# Mutating a nanobody against a cathepsin propeptide inhibitor domain

The target was a cathepsin propeptide inhibitor domain-containing protein from Tenebrionidae.

Target sequence: MDQPVALTEEYIEEKWNEFKEKFRKNYADEEEENYRKGLFITSLKMVEDHNEKYENGLVNYKMGINQYADYSKDEMPSRR

Starting nanobody, numbered sequentially along the chain: EVQLVESGGGLVQAGGSLRLSCVASGITLSGHVLAWYRQPPGNERDWVATILGTSTYYADSVKGRFTVSRDNAKNTLYLQMNSLEPEDTATYYCWDISHDIWGQGTLVTVSS

In silico complex, binder last:
């Protein structure tokens, strides 16, 4: 298998809907939902890239999508 | 053989406009998830905008000022940047998220 895992529109839509259902996301309007979906797409790519490394033996754990996948870096919980 | 090449960057006065282009060769962009990121001097790359099908998504800092679009016939992704501010100064990168390919970047400098 020499094809990389590609994030297709269909796959992204499926994962977005699963994310919203799993974490009970209830956005105030379409504008907020679109903003959050844009952030989610970036997070999904990060998770998929990490998990490809896991499958290739480069890291020793898998990542999953968590409740913060639609957060900007400025919104993430404090790290102090 | 696959390349994304950004162009259109440069020096512009605050309040001005620029249009960035990202031309692909070796792949067809139609149907791909595409994005713009930017890296301000001394900082990490920040998300700017994403296009998925006909839907577009924007970071709060650029919403209403920037517009992402694509022309599938020209195999090109665009970023129209209006009302530019000094904090928009960065190297702008296009990213084919579907194939995990980045361009080389084009520098935008916004002066007061």
């Amino acid at each position: 298998m020499d094809q990389p895992v590609a994030l297709t529109e269909e796959y992204i839509e499926e994962k977005w809907n699963e994310f919203k259902e799993k974490f009970r996301k209830n956005y105030a309007d379409e504008e907020e939902e679109n903003y959050r979906k844009g952030l989610f797409i970036t997070s999904l790519k990060m998770v998929e890239d990490h998990n490809e490394k896991y499958e290739n033996g480069l890291v020793n754990y898998k990542m999953g999508i968590n409740q913060y996948a639609d957060y900007s870096k400025d919104e993430m919980p404090s790290r102090r | 053989e696959v390349q994304l090449v950004e162009s259109g960057g440069g020096l512009v006065q605050a309040g001005g406009s620029l249009r960035l282009s990202c031309v692909a060769s070796g792949i067809t962009l139609s149907g791909h998830v595409l994005a713009w990121y930017r890296q301000p001097p001394g900082n990490e790359r920040d998300w700017v905008a994403t296009i998925l099908g006909t839907s577009t998504y924007y970071a709060d800092s650029v919403k209403g000022r920037f517009t992402v679009s694509r022309d599938n016939a020209k195999n090109t992704l665009y970023l129209q940047m209006n009302s530019l501010e000094p904090e928009d100064t960065a190297t702008y990168y296009c990213w084919d998220i579907s194939h995990d390919i980045w361009g080389q970047g084009t520098l935008v400098t916004v002066s007061s």

Every structure and binding outcome here was predicted by computer, not measured.

## Leu52Ile and Ile97Arg

In the starting nanobody, the first template, Leu52 in CDR2 lay against target Glu9 and Ile12, and Ile97 in CDR3 against target Leu7 and Lys45. Modeling suggested that, upon Leu52Ile and Ile97Arg, the binder lost affinity. The mutant could not be placed reliably, so its contacts were unknown. Arginine may have been repelled by target Lys45.

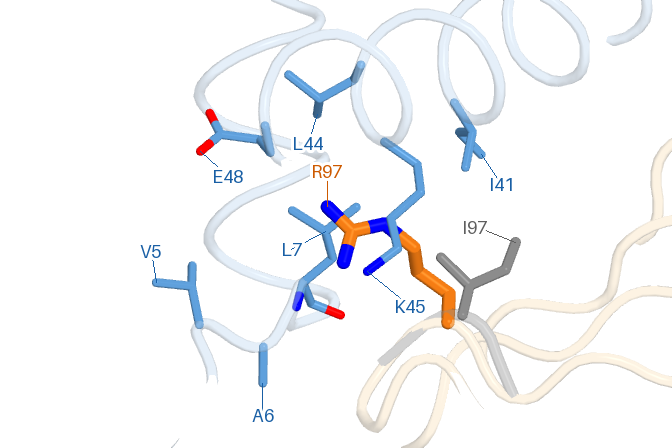
Ile97Arg laid onto the template's pose near target Leu7 and Lys45, with the old side chain gray, the new one orange and target residues blue. Dashes in these pictures mark polar contacts in a single prediction; the text counts only contacts that most of the models share.

## Ala59Leu and Ser98Ile

Ala59 in CDR2 grazed target Tyr35, while Ser98 in CDR3 hydrogen-bonded to the backbone of target Leu7. The Ala59Leu/Ser98Ile mutant's predicted affinity was lower than the template's. No dependable pose emerged, but isoleucine lacks serine's hydroxyl, and losing that bonding group may have mattered.

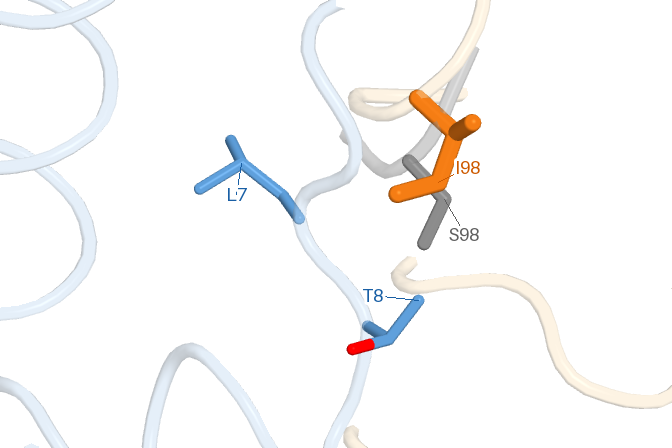
Ser98Ile beside target Leu7 and Thr8.

## Tyr57Trp and Ile97Phe

Tyr57 in CDR2 covered Asn34, Lys37, Gly38 and Ile41 on a target helix and hydrogen-bonded to that lysine. Ile97 touched target Leu7 and Lys45. For Tyr57Trp with Ile97Phe, computed binding was lower. The pose was uncertain, though either enlarged side chain might have crowded its site.

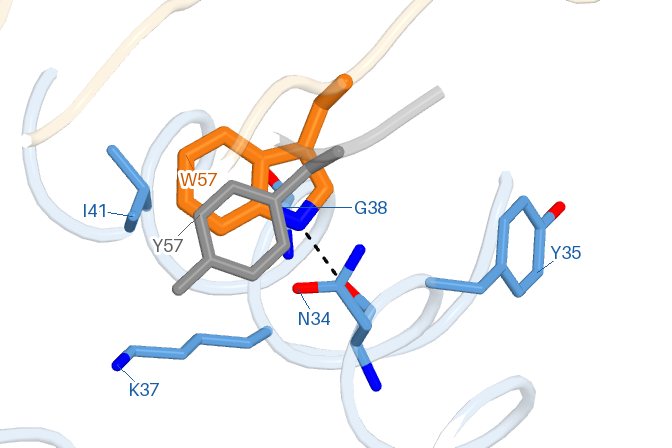
Tyr57Trp near target Asn34, Lys37, Gly38 and Ile41.

## Thr50Ile and Tyr57Glu

Thr50 in CDR2 only brushed target Ile41, whereas Tyr57 spread over the helix around target Gly38. Modeling indicated that Thr50Ile and Tyr57Glu together cost affinity, and it gave no trustworthy pose. Glycine leaves a shallow spot on a helix, which a flat ring probably covered better than a flexible, charged glutamate could.

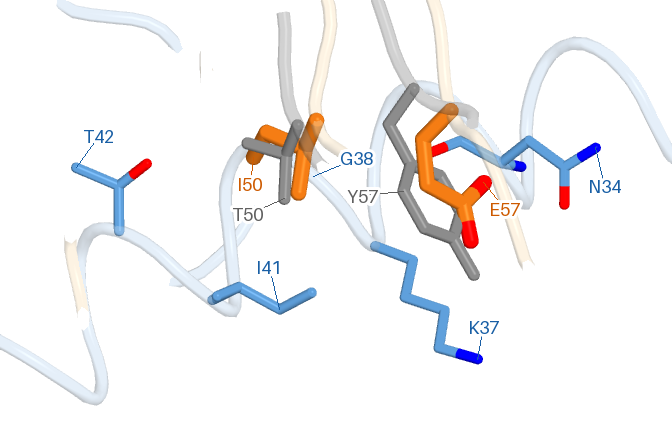
Tyr57Glu and Thr50Ile near target Lys37, Gly38, Ile41 and Thr42.

## Leu52Ile and Asp100Gln

Leu52 contacted target Glu9 and Ile12. Asp100 in CDR3 rested against target Lys45, close to the like charge of target Asp49. The Leu52Ile/Asp100Gln mutant's expected affinity fell below the template's. With no settled pose, the cause was unclear, but removing a potential charge repulsion was not enough in this pairing.

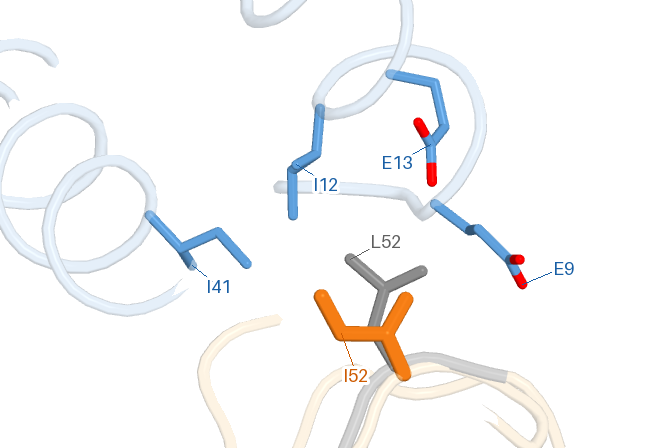
Leu52Ile laid onto the template's pose near target Glu9 and Ile12.

## Tyr57Glu and Trp95Gln

Tyr57 lay along the target helix from Asn34 to Ile41, and Trp95 in CDR3 leaned on target Lys45. For Tyr57Glu with Trp95Gln, predicted binding was weaker, and the placement was unreliable. Both mutants carrying Glu57 had now fared poorly, suggesting that an opposite charge near target Lys37 could not replace the ring.

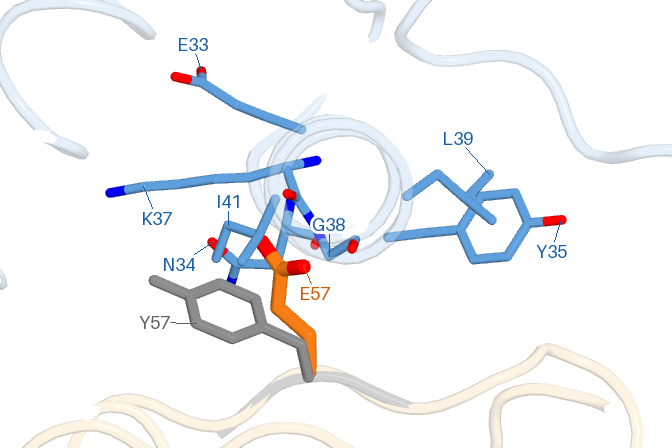
Tyr57Glu laid onto the template's pose near target Asn34, Lys37, Gly38 and Ile41.

## Gly53Asp and Ile97Asp

Gly53 in CDR2 made glancing contact with target Glu9, and Ile97 sat against target Leu7 and Lys45. Modeling suggested that Gly53Asp and Ile97Asp reduced affinity. No credible pose was found. One aspartate may have been repelled by target Glu9, and the other may have put charge where target Leu7 needed a nonpolar partner.

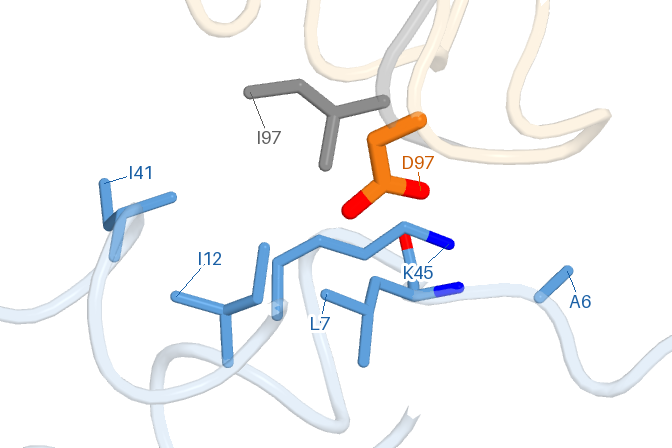
Ile97Asp laid onto the template's pose near target Leu7, Ile41 and Lys45.

## Val33Ile and Tyr57Gln

Val33 in CDR1 touched target Ile12, while Tyr57 covered target Gly38 and its neighbors. The Val33Ile/Tyr57Gln mutant's computed affinity was lower than the template's, and its pose was unresolved. Glutamine can still form hydrogen bonds, so the missing ring was a plausible cause, though the larger Ile33 could also have contributed.

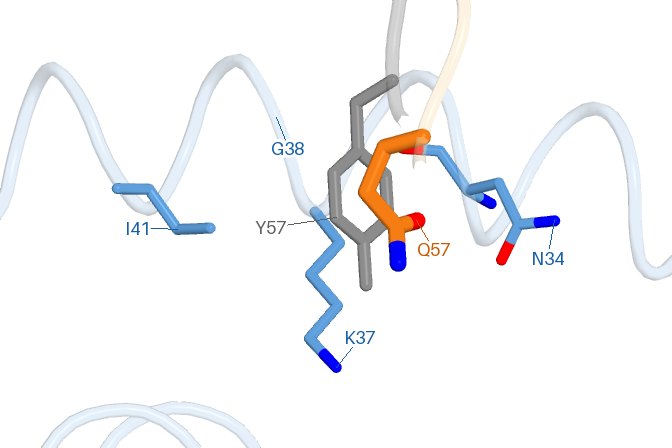
Tyr57Gln near target Asn34, Lys37, Gly38 and Ile41.

## Leu52Phe and Ile97Leu

Leu52 met target Glu9 and Ile12, and Ile97 met target Leu7 and Lys45. For Leu52Phe with Ile97Leu, modeled binding dropped. The mutant had no convincing pose. Both positions stayed hydrophobic, which suggested that shape mattered at one or both.

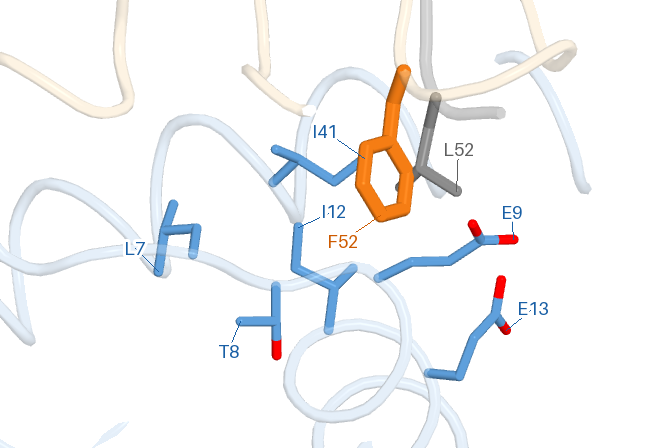
Leu52Phe near target Glu9, Ile12 and Ile41.

## Val33Asn and Gly53Val

Val33 rested on target Ile12, and Gly53 just reached target Glu9. Modeling suggested that, with Val33Asn and Gly53Val, the binder roughly retained its affinity, and the template was kept.

Asn33 hydrogen-bonded to the backbone of target Leu7, while Ser98 lost its bond there. The backbone of Val53 bonded to target Glu9, as did the binder's neighboring Thr54. These gains may simply have offset the lost bond and packing.

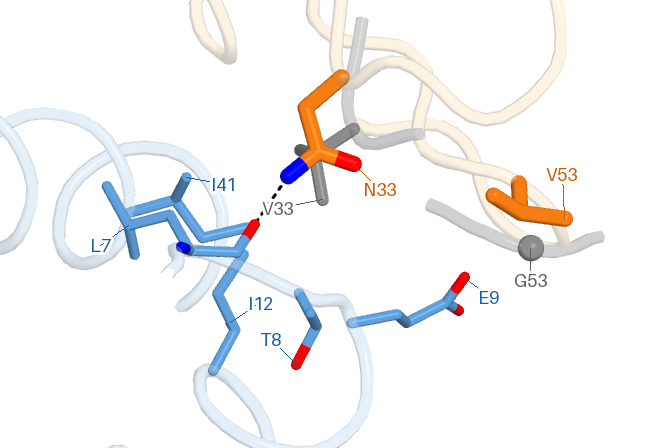
Val33Asn and Gly53Val near target Leu7, Glu9 and Ile12.

## Leu52Ile and Ser98Glu

Leu52 nestled against target Glu9 and Ile12, and Ser98 bonded to the backbone of target Leu7. The Leu52Ile/Ser98Glu mutant's predicted affinity was below the template's, with no reliable pose. Glutamate was perhaps too long, and unable to donate serine's hydrogen bond. Ile52 was also suspect, having appeared only in unfavorable mutants, though never alone.

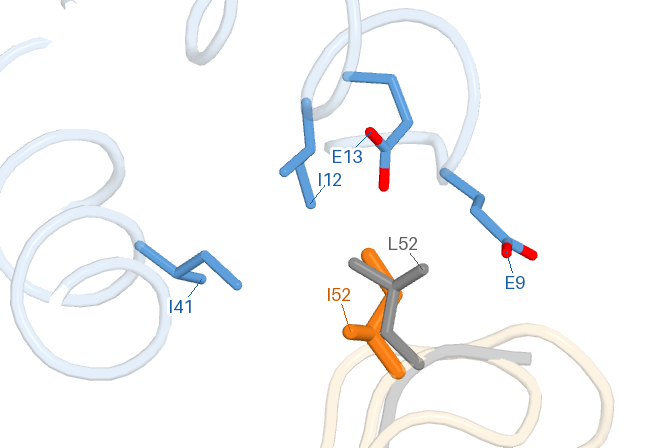
Leu52Ile near target Glu9, Ile12 and Ile41.

## Ile97Val and Ser98Phe

Ile97 and Ser98 both engaged target Leu7, through packing and hydrogen bonding respectively. For Ile97Val with Ser98Phe, expected binding was lower. The pose was doubtful, but shortening one side chain and replacing the other's hydroxyl with a ring could have loosened CDR3's hold on this target loop.

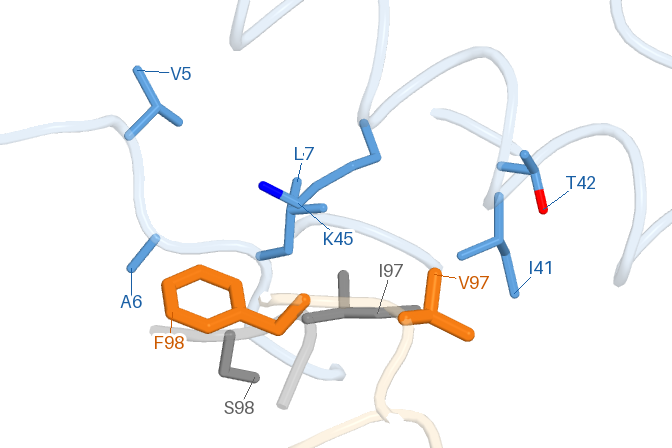
Ser98Phe and Ile97Val near target Ala6, Leu7 and Lys45.

## Leu52Trp, Tyr57Leu and Asp100Tyr

Leu52 touched target Glu9 and Ile12, Tyr57 the helix around target Gly38, and Asp100 target Lys45. Modeling indicated a loss of affinity upon Leu52Trp, Tyr57Leu and Asp100Tyr. Without a dependable pose, neither the two bulky additions nor the ring lost from position 57 could be singled out.

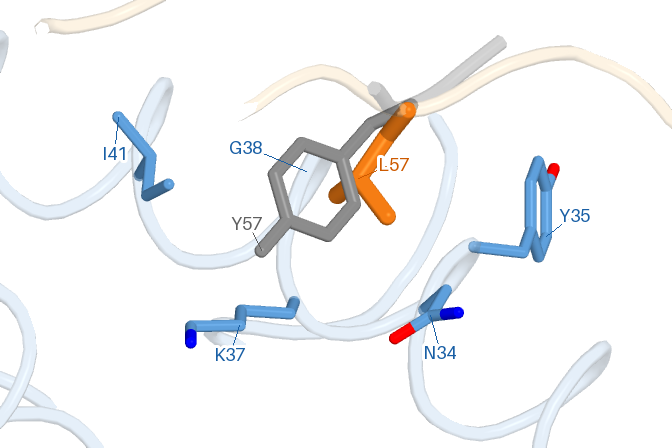
Tyr57Leu near target Asn34, Lys37, Gly38 and Ile41.

## Ala59Tyr and Trp95Asn

Ala59 scarcely reached target Tyr35, and Trp95 lay against target Lys45. The Ala59Tyr/Trp95Asn mutant's predicted affinity was far higher than the template's, and it became the new template.

Tyr59 extended to target Leu39 and Ser72, whereas Asn95 only skimmed target Lys45. In the binder's framework, Trp47 gained packing against target Thr42, and Tyr37 lost its hydrogen bond to that residue. Tyrosine may have filled space that alanine left empty, while removing tryptophan may have let the binder settle differently. Neither mutation was tested alone.

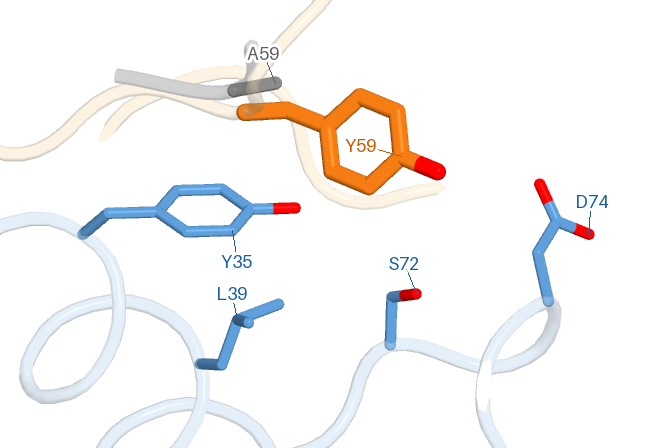
Ala59Tyr among target Tyr35, Leu39, Ser72 and Asp74.

## Leu52Thr, Tyr59Arg and Ile97Trp

Leu52 contacted target Glu9 and Ile12, Tyr59 target Leu39 and Ser72, and Ile97 target Leu7 and Lys45. For Leu52Thr, Tyr59Arg and Ile97Trp together, computed binding was far lower, so the template stayed.

Thr52 hydrogen-bonded to target Glu9, as did the binder's Gly53 and Thr54, but it no longer reached target Ile12. Trp97 spread across target Tyr11, Ile12, Ile41, Leu44 and Lys45 and formed hydrogen bonds there. Arg59, however, found no stable partner, and Asp100 lost the salt bridge to target Lys45 that it had in this template. The losses apparently outweighed the many new contacts.

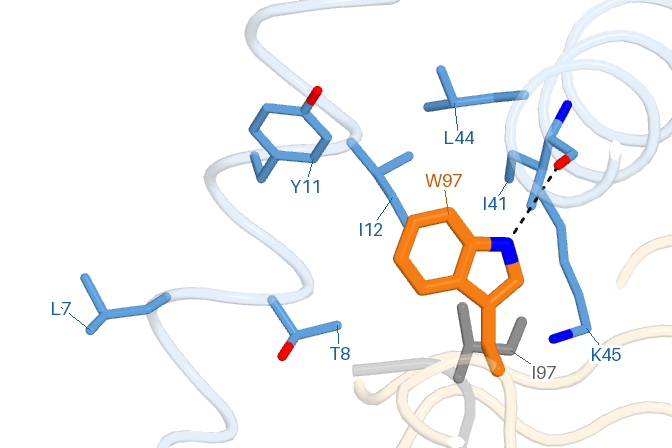
Ile97Trp among target Leu7, Tyr11, Ile12, Ile41, Leu44 and Lys45.

## Leu52Met, Tyr57His and Ser98Thr

Leu52 lay on target Glu9 and Ile12, Tyr57 covered the target helix from Asn34 to Ile41, and Ser98 bonded to the backbone of target Leu7. Modeling suggested that, upon Leu52Met, Tyr57His and Ser98Thr, the binder gained affinity. All three were carried into the template.

Met52 kept leucine's contacts and added target Ile41, perhaps because its flexible, unbranched chain could reach farther. His57 gave up target Ile41 and the hydrogen bond to target Lys37, but kept a ring over target Gly38 and bonded to the backbone of target Asn34. Thr98 preserved serine's hydrogen bonds and added packing against target Leu7 and Thr8, probably through its extra methyl group.

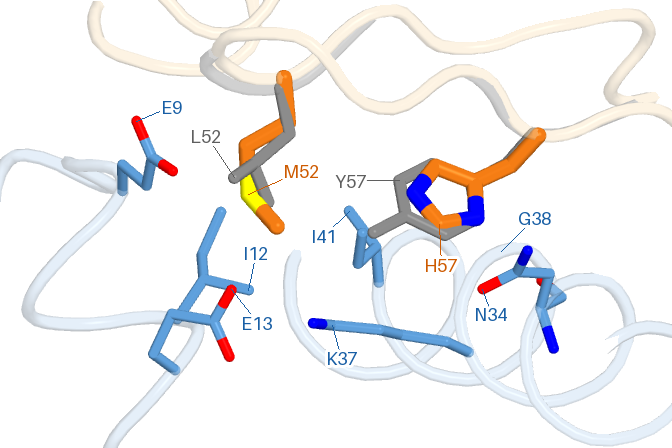
Tyr57His and Leu52Met near target Glu9, Ile12, Asn34, Gly38 and Ile41.

## His57Phe and Asp100Ser

His57 touched target Asn34, Lys37 and Gly38, with a hydrogen bond to the asparagine's backbone. Asp100 formed a salt bridge with target Lys45 but sat near target Asp49. The His57Phe/Asp100Ser mutant's modeled affinity exceeded the template's, and it became the template in turn.

Phe57 lost the hydrogen bond but restored contact with target Ile41. Ser100 gave up the salt bridge and hydrogen-bonded to target Asp49, turning a likely repulsion into an attraction. Either change could have driven the gain, which came although the binder's Lys63 stopped packing against target Glu31.

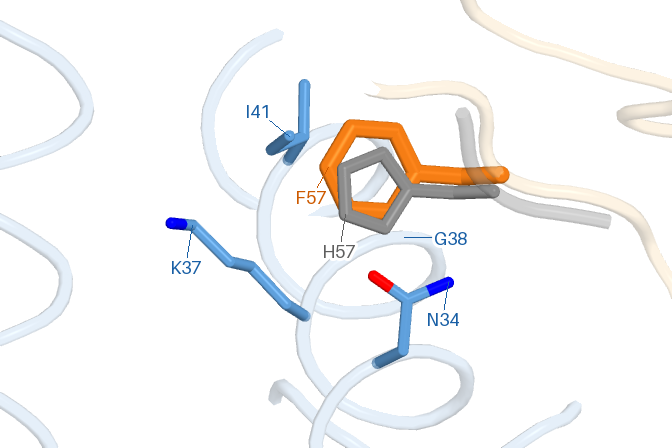
His57Phe near target Asn34, Lys37, Gly38 and Ile41.

## Phe57Tyr and Thr98Ser

Phe57 covered target Asn34, Lys37, Gly38 and Ile41, while Thr98 bonded to target Leu7 and pressed against it and target Thr8. For Phe57Tyr with Thr98Ser, both returns to starting residues, predicted binding was lower, and the template was kept.

Tyr57 touched the same residues as phenylalanine, without regaining its hydrogen bond to target Lys37. Ser98 kept the backbone bonds but lost the packing. The missing methyl group was the more visible explanation, although an unpaired tyrosine hydroxyl might also have carried a cost.

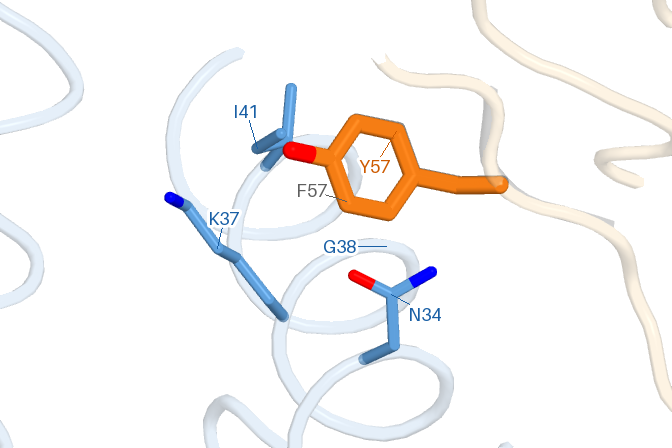
Phe57Tyr near target Asn34, Lys37, Gly38 and Ile41.

## The resulting design

The best design carried Leu52Met, Tyr57Phe, Ala59Tyr, Trp95Asn, Ser98Thr and Asp100Ser. It was predicted to bind far better than the starting nanobody, with a confidently modeled interface.

Its sequence: EVQLVESGGGLVQAGGSLRLSCVASGITLSGHVLAWYRQPPGNERDWVATIMGTSTFYYDSVKGRFTVSRDNAKNTLYLQMNSLEPEDTATYYCNDITHSIWGQGTLVTVSS

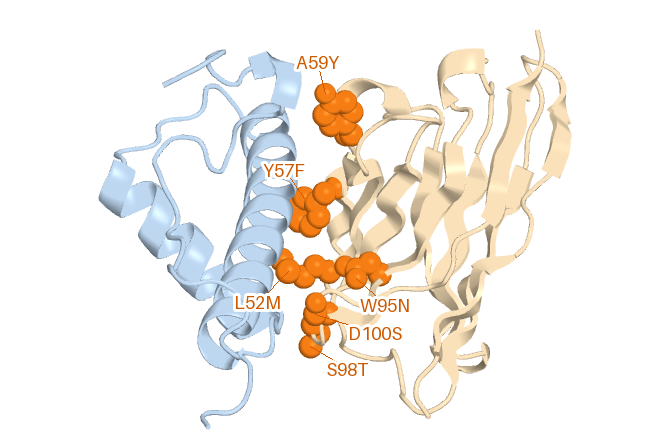
The whole final complex, with the target pale blue, the binder pale orange and the side chains that differ from the start as orange spheres.

## What this target wants from a binder

Because mutations always came in groups, preferences at single positions remained inferences. In CDR2, the predictions favored a single aromatic ring at 57, preferably phenylalanine, over target Gly38 and Ile41. They favored tyrosine at 59, which in the final model met target Leu39 and Ser72 and hydrogen-bonded to target Asp74. At 52 they favored flexible, nonpolar methionine, reaching target Ile12 and Ile41.

In CDR3, they favored isoleucine at 97 against target Leu7 and Lys45, threonine at 98 to bond to and pack against the target's Leu7 loop, and a small, neutral hydrogen-bond donor at 100 facing target Asp49. Asparagine served in place of tryptophan at 95.

Around these, the binder's Val33 touched target Ile12, Trp47 lay across target Gly38, Leu39 and Thr42, and Trp102 met target Lys45. Its framework also supplied salt bridges, from Glu44 and Asp46 to target Lys73 and from Lys63 to target Glu31.

The predictions disfavored mutants with tryptophan or a nonaromatic residue at 57, isoleucine, threonine or a ring at 52, arginine at 59, a larger residue lacking a hydroxyl at 98, or any tested replacement of Ile97. Above all, they favored adding modest packing while preserving the existing anchors.